Interviewer: Which surface of the target does this binder cover? The target is an acyl carrier protein from Streptomyces, and the binder is a minibinder of 64 residues.
Target: MTTVHRDSSPDEIRAWLIERVAYYLELPADNIDPGTELAQYGLDSVYSMSIIAEIEDQLQVKIDEMAAWKYPTINALVEYAENLISEPVHSAP
Starting binder: SKEDIEELIKILEEAQESLDNIFKEVKEIANKNGPSEETEEILEELIKEMSKMAKAIVKLKKQL

Predicted starting complex, target first:
């Protein structure tokens, strides 16, 4: 899966995030456990912020700048993103 | 050009890494001395700038 949208399911968003994390780590996607803290894989805060910026861009949501530190796993980011999608974003139709 | 875009990305990544180093140092001060209004404000400013750089990098990478 190469992109996601506001209509994407949680499983689609999770799979996309796994692919992005694997890309930054240069690891196979199979090696990425969405429940493991990203720092344990050696993903630094800068790359985590890059992933956060991609989520914001793809899902058209505004994300808390602190998200890279508040949501340290893929599962946490998926849950956060789902909550943002479920609450209306104030944007032009 | 793509070479210029790649250079801009590298500059932003290096700046982000420098800000992250400062962030870690300020966070260590806050951990040692307890959080203060001054250290919280500095940490928030650093995060805002790093976030701007991350967003700019995403936009630049889309041009490659």
């Amino acid at each position: 899966m190469t992109t996601v949208h506001r209509d994407s399911s949680p499983d689609e968003i999770r799979a996309w995030l796994i692919e992005r994390v694997a890309y930054y780590l240069e690891l196979p996607a199979d090696n990425i456990d969405p429940g493991t803290e990203l720092a344990q894989y050696g993903l630094d805060s800068v790359y985590s912020m890059s992933i956060i910026a991609e989520i914001e861009d793809q899902l058209q949501v505004k994300i808390d700048e602190m998200a890279a530190w508040k949501y340290p796993t893929i599962n946490a980011l998926v849950e956060y993103a789902e909550n943002l999608i479920s609450e209306p974003v104030h944007s032009a139709p | 050009s793509k070479e210029d875009i790649e250079e801009l990305i590298k500059i932003l990544e290096e700046a982000q890494e420098s800000l992250d180093n400062i962030f870690k140092e300020v966070k260590e001060i806050a951990n040692k001395n307890g959080p203060s209004e001054e250290t919280e404000e500095i940490l928030e400013e650093l995060i805002k700038e790093m976030s701007k750089m991350a967003k700019a990098i995403v936009k630049l990478k889309k041009q490659l």

Designer: It covers mostly one helix, running from Ser45 to Asp57 of the target, plus the nearby stretch from Ile63 to Trp69. Ser45 follows Asp44 in the motif where acyl carrier proteins usually carry their phosphopantetheine arm. The surface is mixed: Val46, Met49, Ile52 and Ala53 offer greasy patches, while Asp44, Glu56, Asp57 and Glu65 supply negative charge. Two binder helices lie against it. In the first, Gln16 and Asp20 touch Val46, and Phe23 touches Trp69. In the second, Ile47, Met50, Ser51, Ala54 and Val58 make packing contacts, and Lys55 and Lys62 form salt bridges with Glu56 and Asp57. Everything here, structures and binding outcomes alike, is estimated by computation; none of it has been measured.

Interviewer: Take the first step, arginine in place of Lys55 on the binder's second helix. Is it predicted to gain or lose affinity against the parent?

Designer: It gains affinity, by prediction, so Arg55 enters the parent. Lys55 pairs with the target's Glu56. Arg55 keeps that salt bridge, adds one to Glu65 and hydrogen-bonds to the backbone of Ile63, despite sitting near the target's own Lys62. The likely reason is that a positive charge reaching two acids outweighs one nearby like charge.

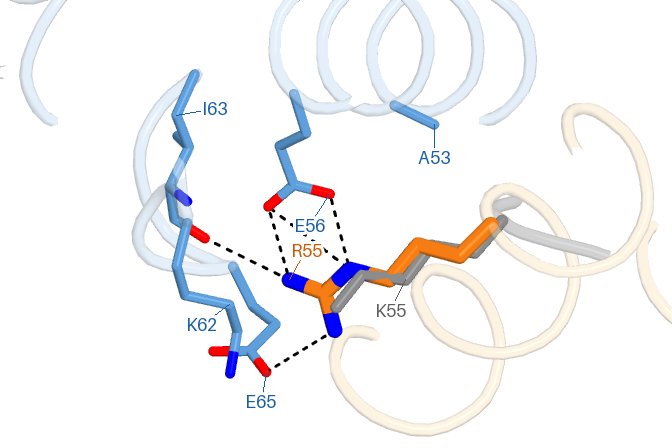
Arginine in place of Lys55, with the old side chain gray, the new one orange and target residues including Glu56, Ile63 and Glu65 blue. Only one of the repeated predictions is pictured each time, with dashes for its possible hydrogen bonds; the description keeps to bonds found in a majority of the models.

Interviewer: Next come two mutations together, phenylalanine in place of Asp20 and isoleucine in place of Lys48. Would they leave predicted binding unaffected?

Designer: No, binding is expected to drop, and the parent stays as it is. Asp20, on the first helix, touches Val46; Phe20 spreads over Asp44, Ser45 and Val46. Position 48 only grazes Glu65 either way. More contact at position 20 doesn't bring a better prediction, perhaps because a greasy ring suits the polar Asp44 and Ser45 poorly. With two changes at once, the blame can't be assigned.

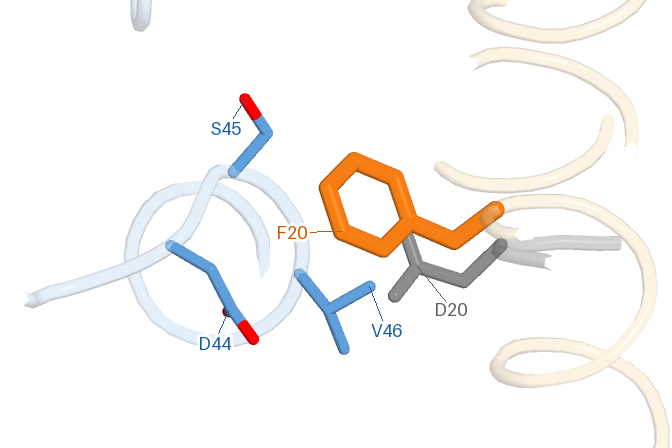
Phenylalanine in place of Asp20, beside the target's Asp44, Ser45 and Val46.

Interviewer: Any predicted binding penalty from tyrosine in place of Ala54?

Designer: Yes, a large one, so Ala54 remains. This small residue in the second helix sits against the target's Met49. With Tyr54 the modelling doesn't settle on a trustworthy arrangement, so there are no new contacts to interpret. The sheer size of the tyrosine side chain is the probable problem.

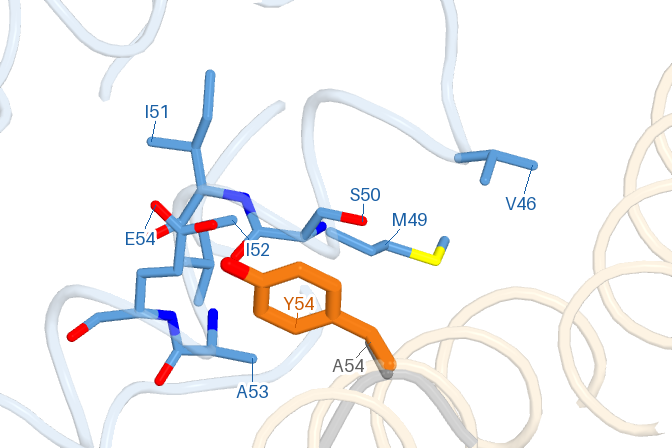
Tyrosine in place of Ala54, laid onto the earlier design's pose near the target's Met49, Ser50 and Ala53.

Interviewer: Does glutamine in place of Arg55 improve the modelled complementarity with the target?

Designer: No, binding is predicted to worsen, and Arg55 stays. Arg55 holds salt bridges to Glu56 and Glu65 and a hydrogen bond to the backbone of Ile63. Gln55 keeps only a hydrogen bond to Glu56. It is polar but uncharged, which probably makes it a weaker partner for two acids.

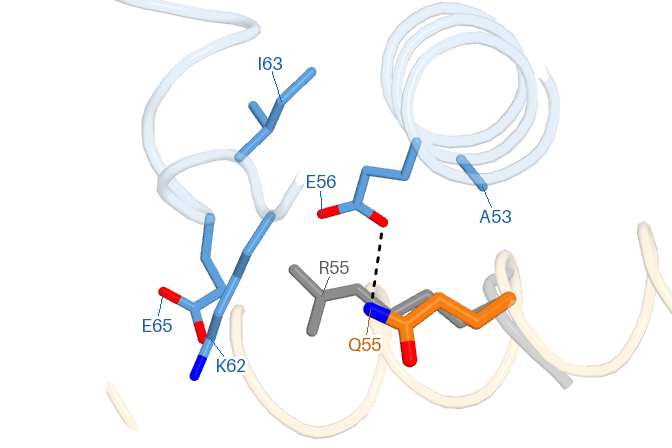
Glutamine in place of Arg55, near the target's Glu56, Ile63 and Glu65.

Interviewer: And glycine in place of Arg55: is it expected to gain or lose affinity?

Designer: It loses affinity in the predictions, so the parent is unchanged. Glycine has no side chain to reach Glu56, Glu65 or Ile63, and only a faint contact with Ala53 is left. Losing the positive charge beside those acids is the simplest explanation, in line with the glutamine result.

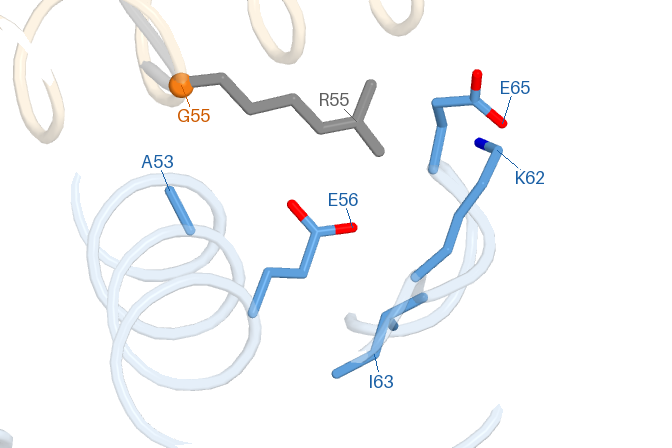
Glycine in place of Arg55, near the target's Ala53, Glu56 and Glu65.

Interviewer: Now the first helix, with glutamate in place of Ile11. Would predicted binding be left unaffected?

Designer: Yes, essentially unaffected, and the parent keeps Ile11. Neither residue makes a lasting contact with the target. That probably explains why even a swap from greasy to charged makes so little difference to the prediction.

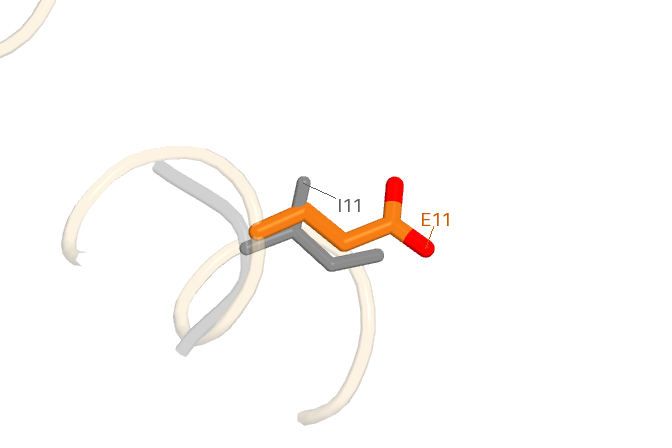
Glutamate in place of Ile11, with no target residue close enough to be drawn.

Interviewer: Any predicted penalty from tyrosine in place of Ile47?

Designer: Yes, a severe one; Ile47 is retained. In the parent, Ile47 nestles among the target's Met49, Glu65, Met66 and Trp69. Tyr47 leaves the model without a dependable pose. A bulkier, more polar side chain may simply not fit where isoleucine does.

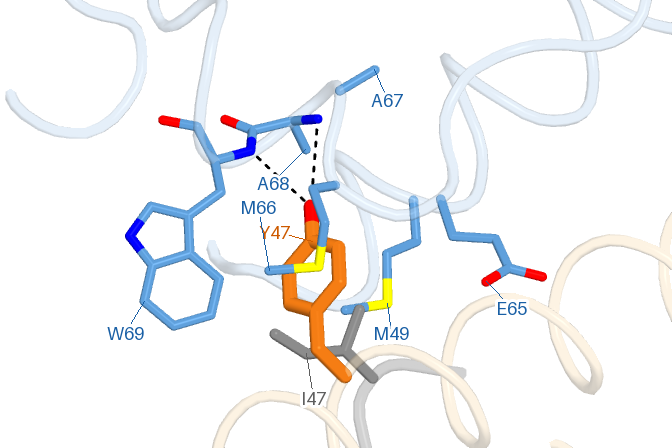
Tyrosine in place of Ile47, near the target's Met49, Glu65, Met66 and Trp69.

Interviewer: Does asparagine in place of Asp20 improve the predicted match to the target?

Designer: No, binding is predicted to be about the same, so Asp20 stays. Both side chains rest against Val46. They are close in size, and removing the negative charge appears to matter little here.

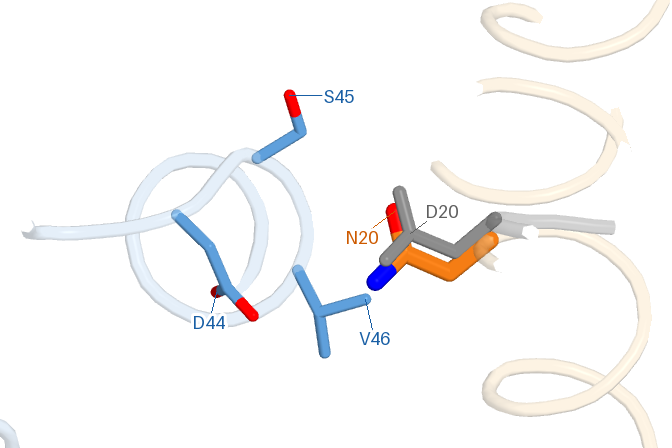
Asparagine in place of Asp20, near the target's Asp44, Ser45 and Val46.

Interviewer: Back to position 54, with leucine in place of Ala54. Is affinity predicted to rise or fall?

Designer: It falls heavily in the predictions, and Ala54 stays in the parent. Alanine's contact with Met49 gives way to a model with no reliable placement. Leucine is greasy, so a shortage of greasy character can't be the issue; as with tyrosine, size is the likelier one.

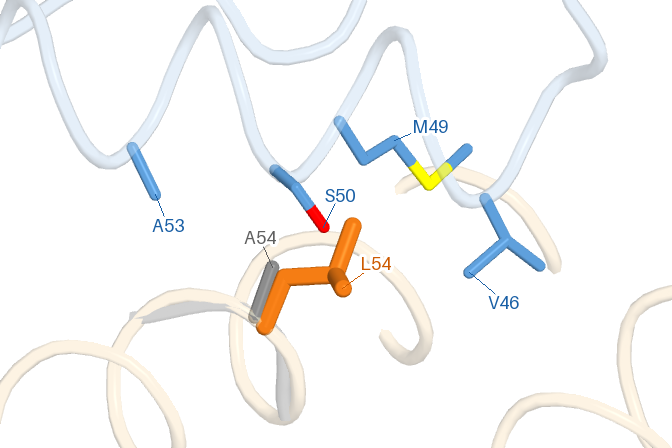
Leucine in place of Ala54, laid onto the earlier design's pose near the target's Val46, Met49 and Ala53.

Interviewer: Would leucine in place of Ser51 leave predicted binding as it is?

Designer: No, binding is predicted to rise, and Leu51 joins the parent. Ser51 touches only Glu65. Leu51 keeps that contact and adds Met49 and Ile52, while the binder's Lys48 now leans on Glu65 too. Arg55 loses its salt bridge to Glu65 but keeps the one to Glu56. Greasy contact with Met49 and Ile52 plausibly more than repays that loss.

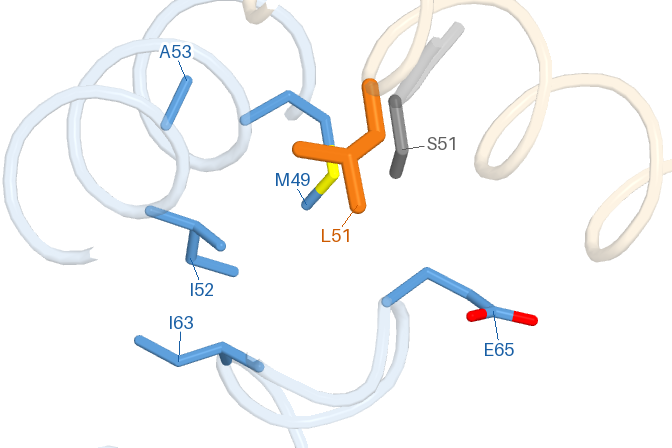
Leucine in place of Ser51, near the target's Met49, Ile52 and Glu65.

Interviewer: Any predicted penalty from glutamine in place of Glu13?

Designer: None, and no bonus either, so Glu13 remains. Neither side chain has a steady contact with the target. The model does drop the contact between the binder's Met50 and the target's Met49, but the overall prediction hardly moves.

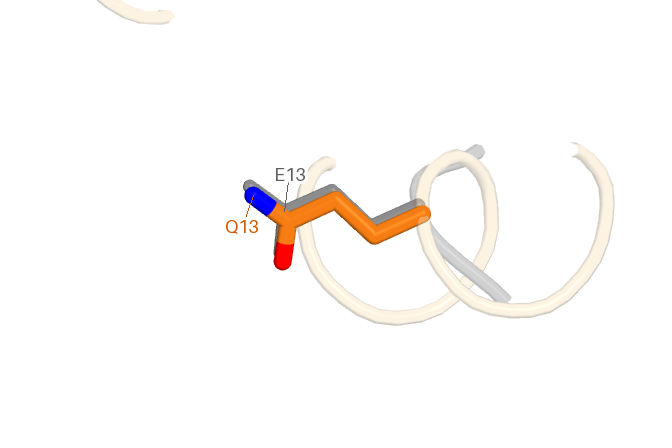
Glutamine in place of Glu13, with no target residue close enough to be drawn.

Interviewer: Does leucine in place of Lys62, near the end of the second helix, improve predicted complementarity?

Designer: No, it is expected to weaken binding, and the parent keeps Lys62. The lysine packs against the target's Asp57 and forms a salt bridge with it. Leu62 has only a slight contact there. An uncharged side chain can't answer Asp57's negative charge, which is the likely cost.

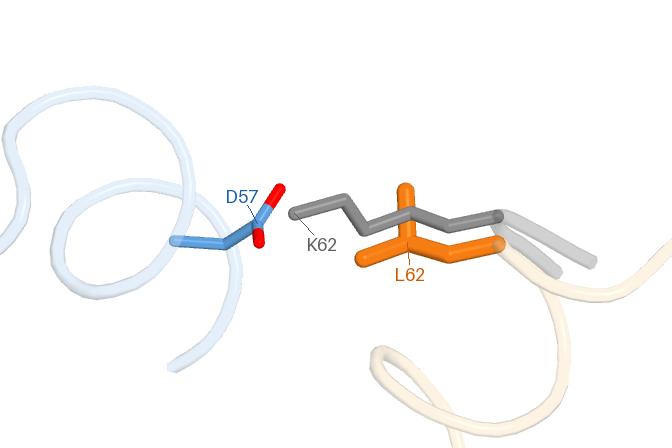
Leucine in place of Lys62, near the target's Asp57.

Interviewer: What of tyrosine in place of Asp20: a predicted gain or loss of affinity?

Designer: A loss, by prediction, so Asp20 stays. The aspartate touches Val46 and has the like-charged Asp44 nearby. Tyr20 removes that clash of charges and packs on both Ser45 and Val46, yet still fares worse. The contacts don't explain it; the bulk of the ring is one possible reason.

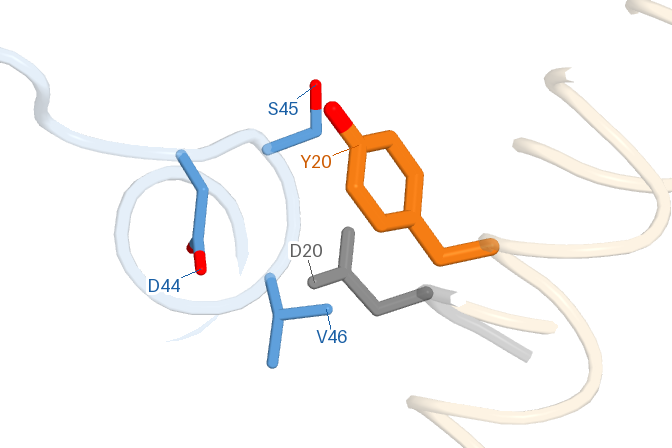
Tyrosine in place of Asp20, near the target's Asp44, Ser45 and Val46.

Interviewer: Two more mutations arrive as a pair, histidine in place of Met50 and lysine in place of Leu51. Would predicted binding be unaffected?

Designer: No, it is predicted to drop sharply, and both parent residues stay. Met50 covers Ser45, Val46 and Met49, while Leu51 covers Met49, Ile52 and Glu65. The double variant yields no pose worth reading. Swapping two greasy residues for more polar ones is a reasonable suspect, though the pair doesn't show which matters more.

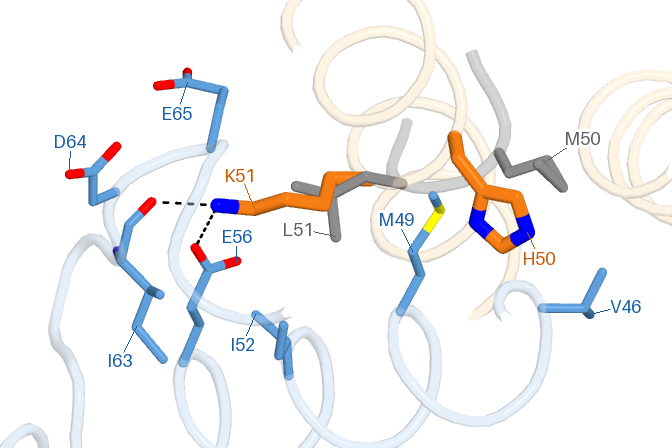
Histidine in place of Met50 and lysine in place of Leu51, near the target's Val46, Met49, Ile52 and Glu65.

Interviewer: Any predicted penalty from methionine in place of Gln16?

Designer: None; it's a predicted bonus, and Met16 enters the parent. Both side chains pack on the target's Val46, but methionine is the greasier, so it probably suits valine better. Elsewhere, the binder's Phe23 picks up a contact with Trp69.

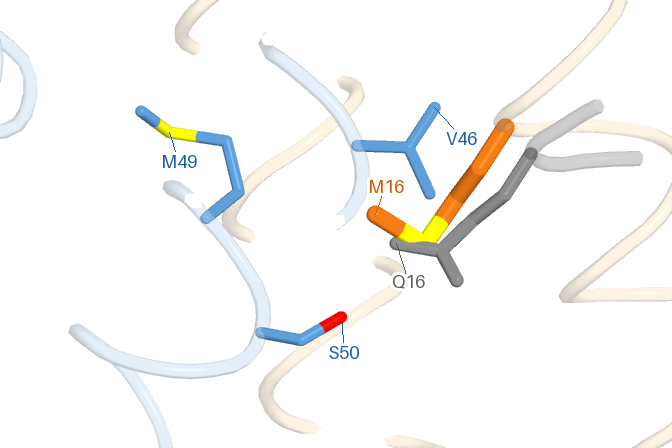
Methionine in place of Gln16, near the target's Val46, Met49 and Ser50.

Interviewer: Does isoleucine in place of Ala54, combined with lysine in place of Arg55, improve the modelled fit?

Designer: No, the fit is predicted to be far worse, and the parent is untouched. Ala54's contact with Met49 and Arg55's salt bridge with Glu56 are replaced by a model with no trustworthy pose. The added size at position 54 is a likely contributor, since tyrosine and leucine fail there alone, but this pair can't prove it.

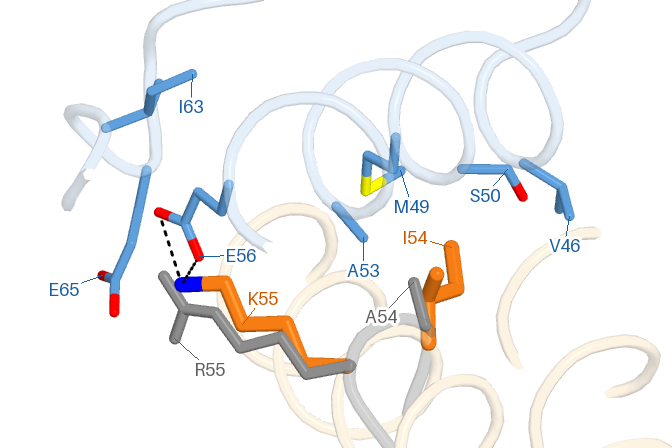
Isoleucine in place of Ala54 and lysine in place of Arg55, near the target's Met49, Ala53 and Glu56.

Interviewer: And isoleucine in place of Met50, by itself: is affinity predicted to go up or down?

Designer: Neither; affinity is predicted to hold about level, and Met50 stays for now. Met50 touches Ser45, Val46 and Met49, whereas Ile50 keeps only Met49. Both are greasy, which may be enough to satisfy Met49.

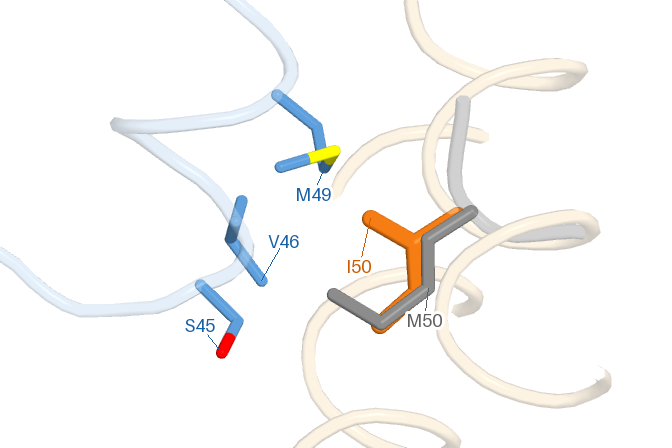
Isoleucine in place of Met50, near the target's Ser45, Val46 and Met49.

Interviewer: The same mutation returns with a partner: glutamate in place of Phe23, plus isoleucine in place of Met50. Would predicted binding stay unchanged?

Designer: No, it is predicted to rise, and both Glu23 and Ile50 join the parent. Phe23's packing on Trp69 is exchanged for a hydrogen bond from Glu23 to Ser45. Ile50 packs on Ser45 and Met49, and Arg55 regains its hydrogen bond to the backbone of Ile63. Because isoleucine alone changes little, Glu23 probably matters, either by itself or in combination; a polar partner for Ser45 is a plausible benefit.

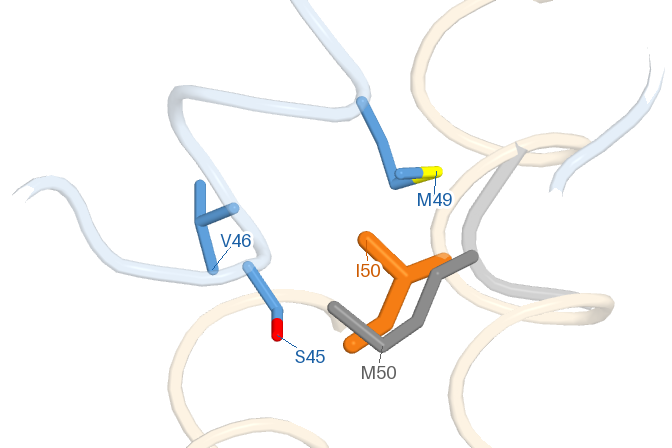
The isoleucine in place of Met50 from this pair, near the target's Ser45, Val46 and Met49.

Interviewer: Any predicted penalty from glutamate in place of Ile50?

Designer: Yes, a penalty, so Ile50 stays. Glu50 gains a hydrogen bond to Ser45 and still touches Met49, and neighbouring binder residues pick up contacts as well. The contact list alone would suggest an improvement. A charged side chain against greasy Met49 may be what costs it.

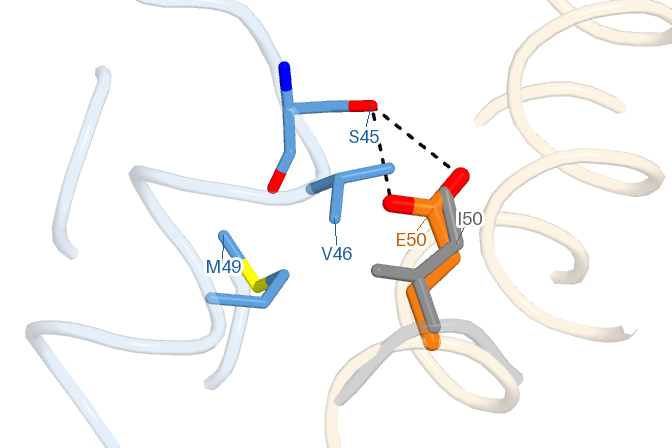
Glutamate in place of Ile50, near the target's Ser45, Val46 and Met49.

Interviewer: Which design stands as the overall best, then?

Designer: The parent with Met16, Glu23, Ile50, Leu51 and Arg55, predicted to bind far better than the starting design.
Final binder: SKEDIEELIKILEEAMESLDNIEKEVKEIANKNGPSEETEEILEELIKEILKMARAIVKLKKQL

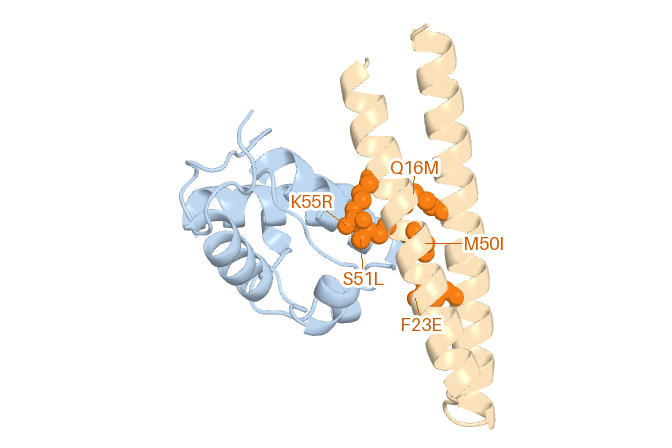
The whole final complex, with the target pale blue, the binder pale orange and the side chains that differ from the start as orange spheres.

Interviewer: What does this target want from a binder?

Designer: The predictions favor greasy side chains over the Val46, Met49 and Ile52 patch: methionine at position 16, isoleucine at 47, leucine at 51, and either methionine or isoleucine at 50. They favor positive charge facing the acids, with arginine at 55 for Glu56 and lysine at 62 for Asp57. Position 54 wants to stay as small as alanine. Position 20 accepts aspartate or asparagine, and glutamate at 23 looks helpful beside Ser45, though it is tested only alongside Ile50.

What to avoid is bulk at 54, tyrosine at 47, aromatic rings at 20, a charge at 50, and the loss of positive charge at 55 or 62. Positions 11 and 13, away from the target, tolerate the one swap tried at each. Extra contacts alone are a poor guide: Tyr20 and Glu50 both gain some and are still predicted to bind worse.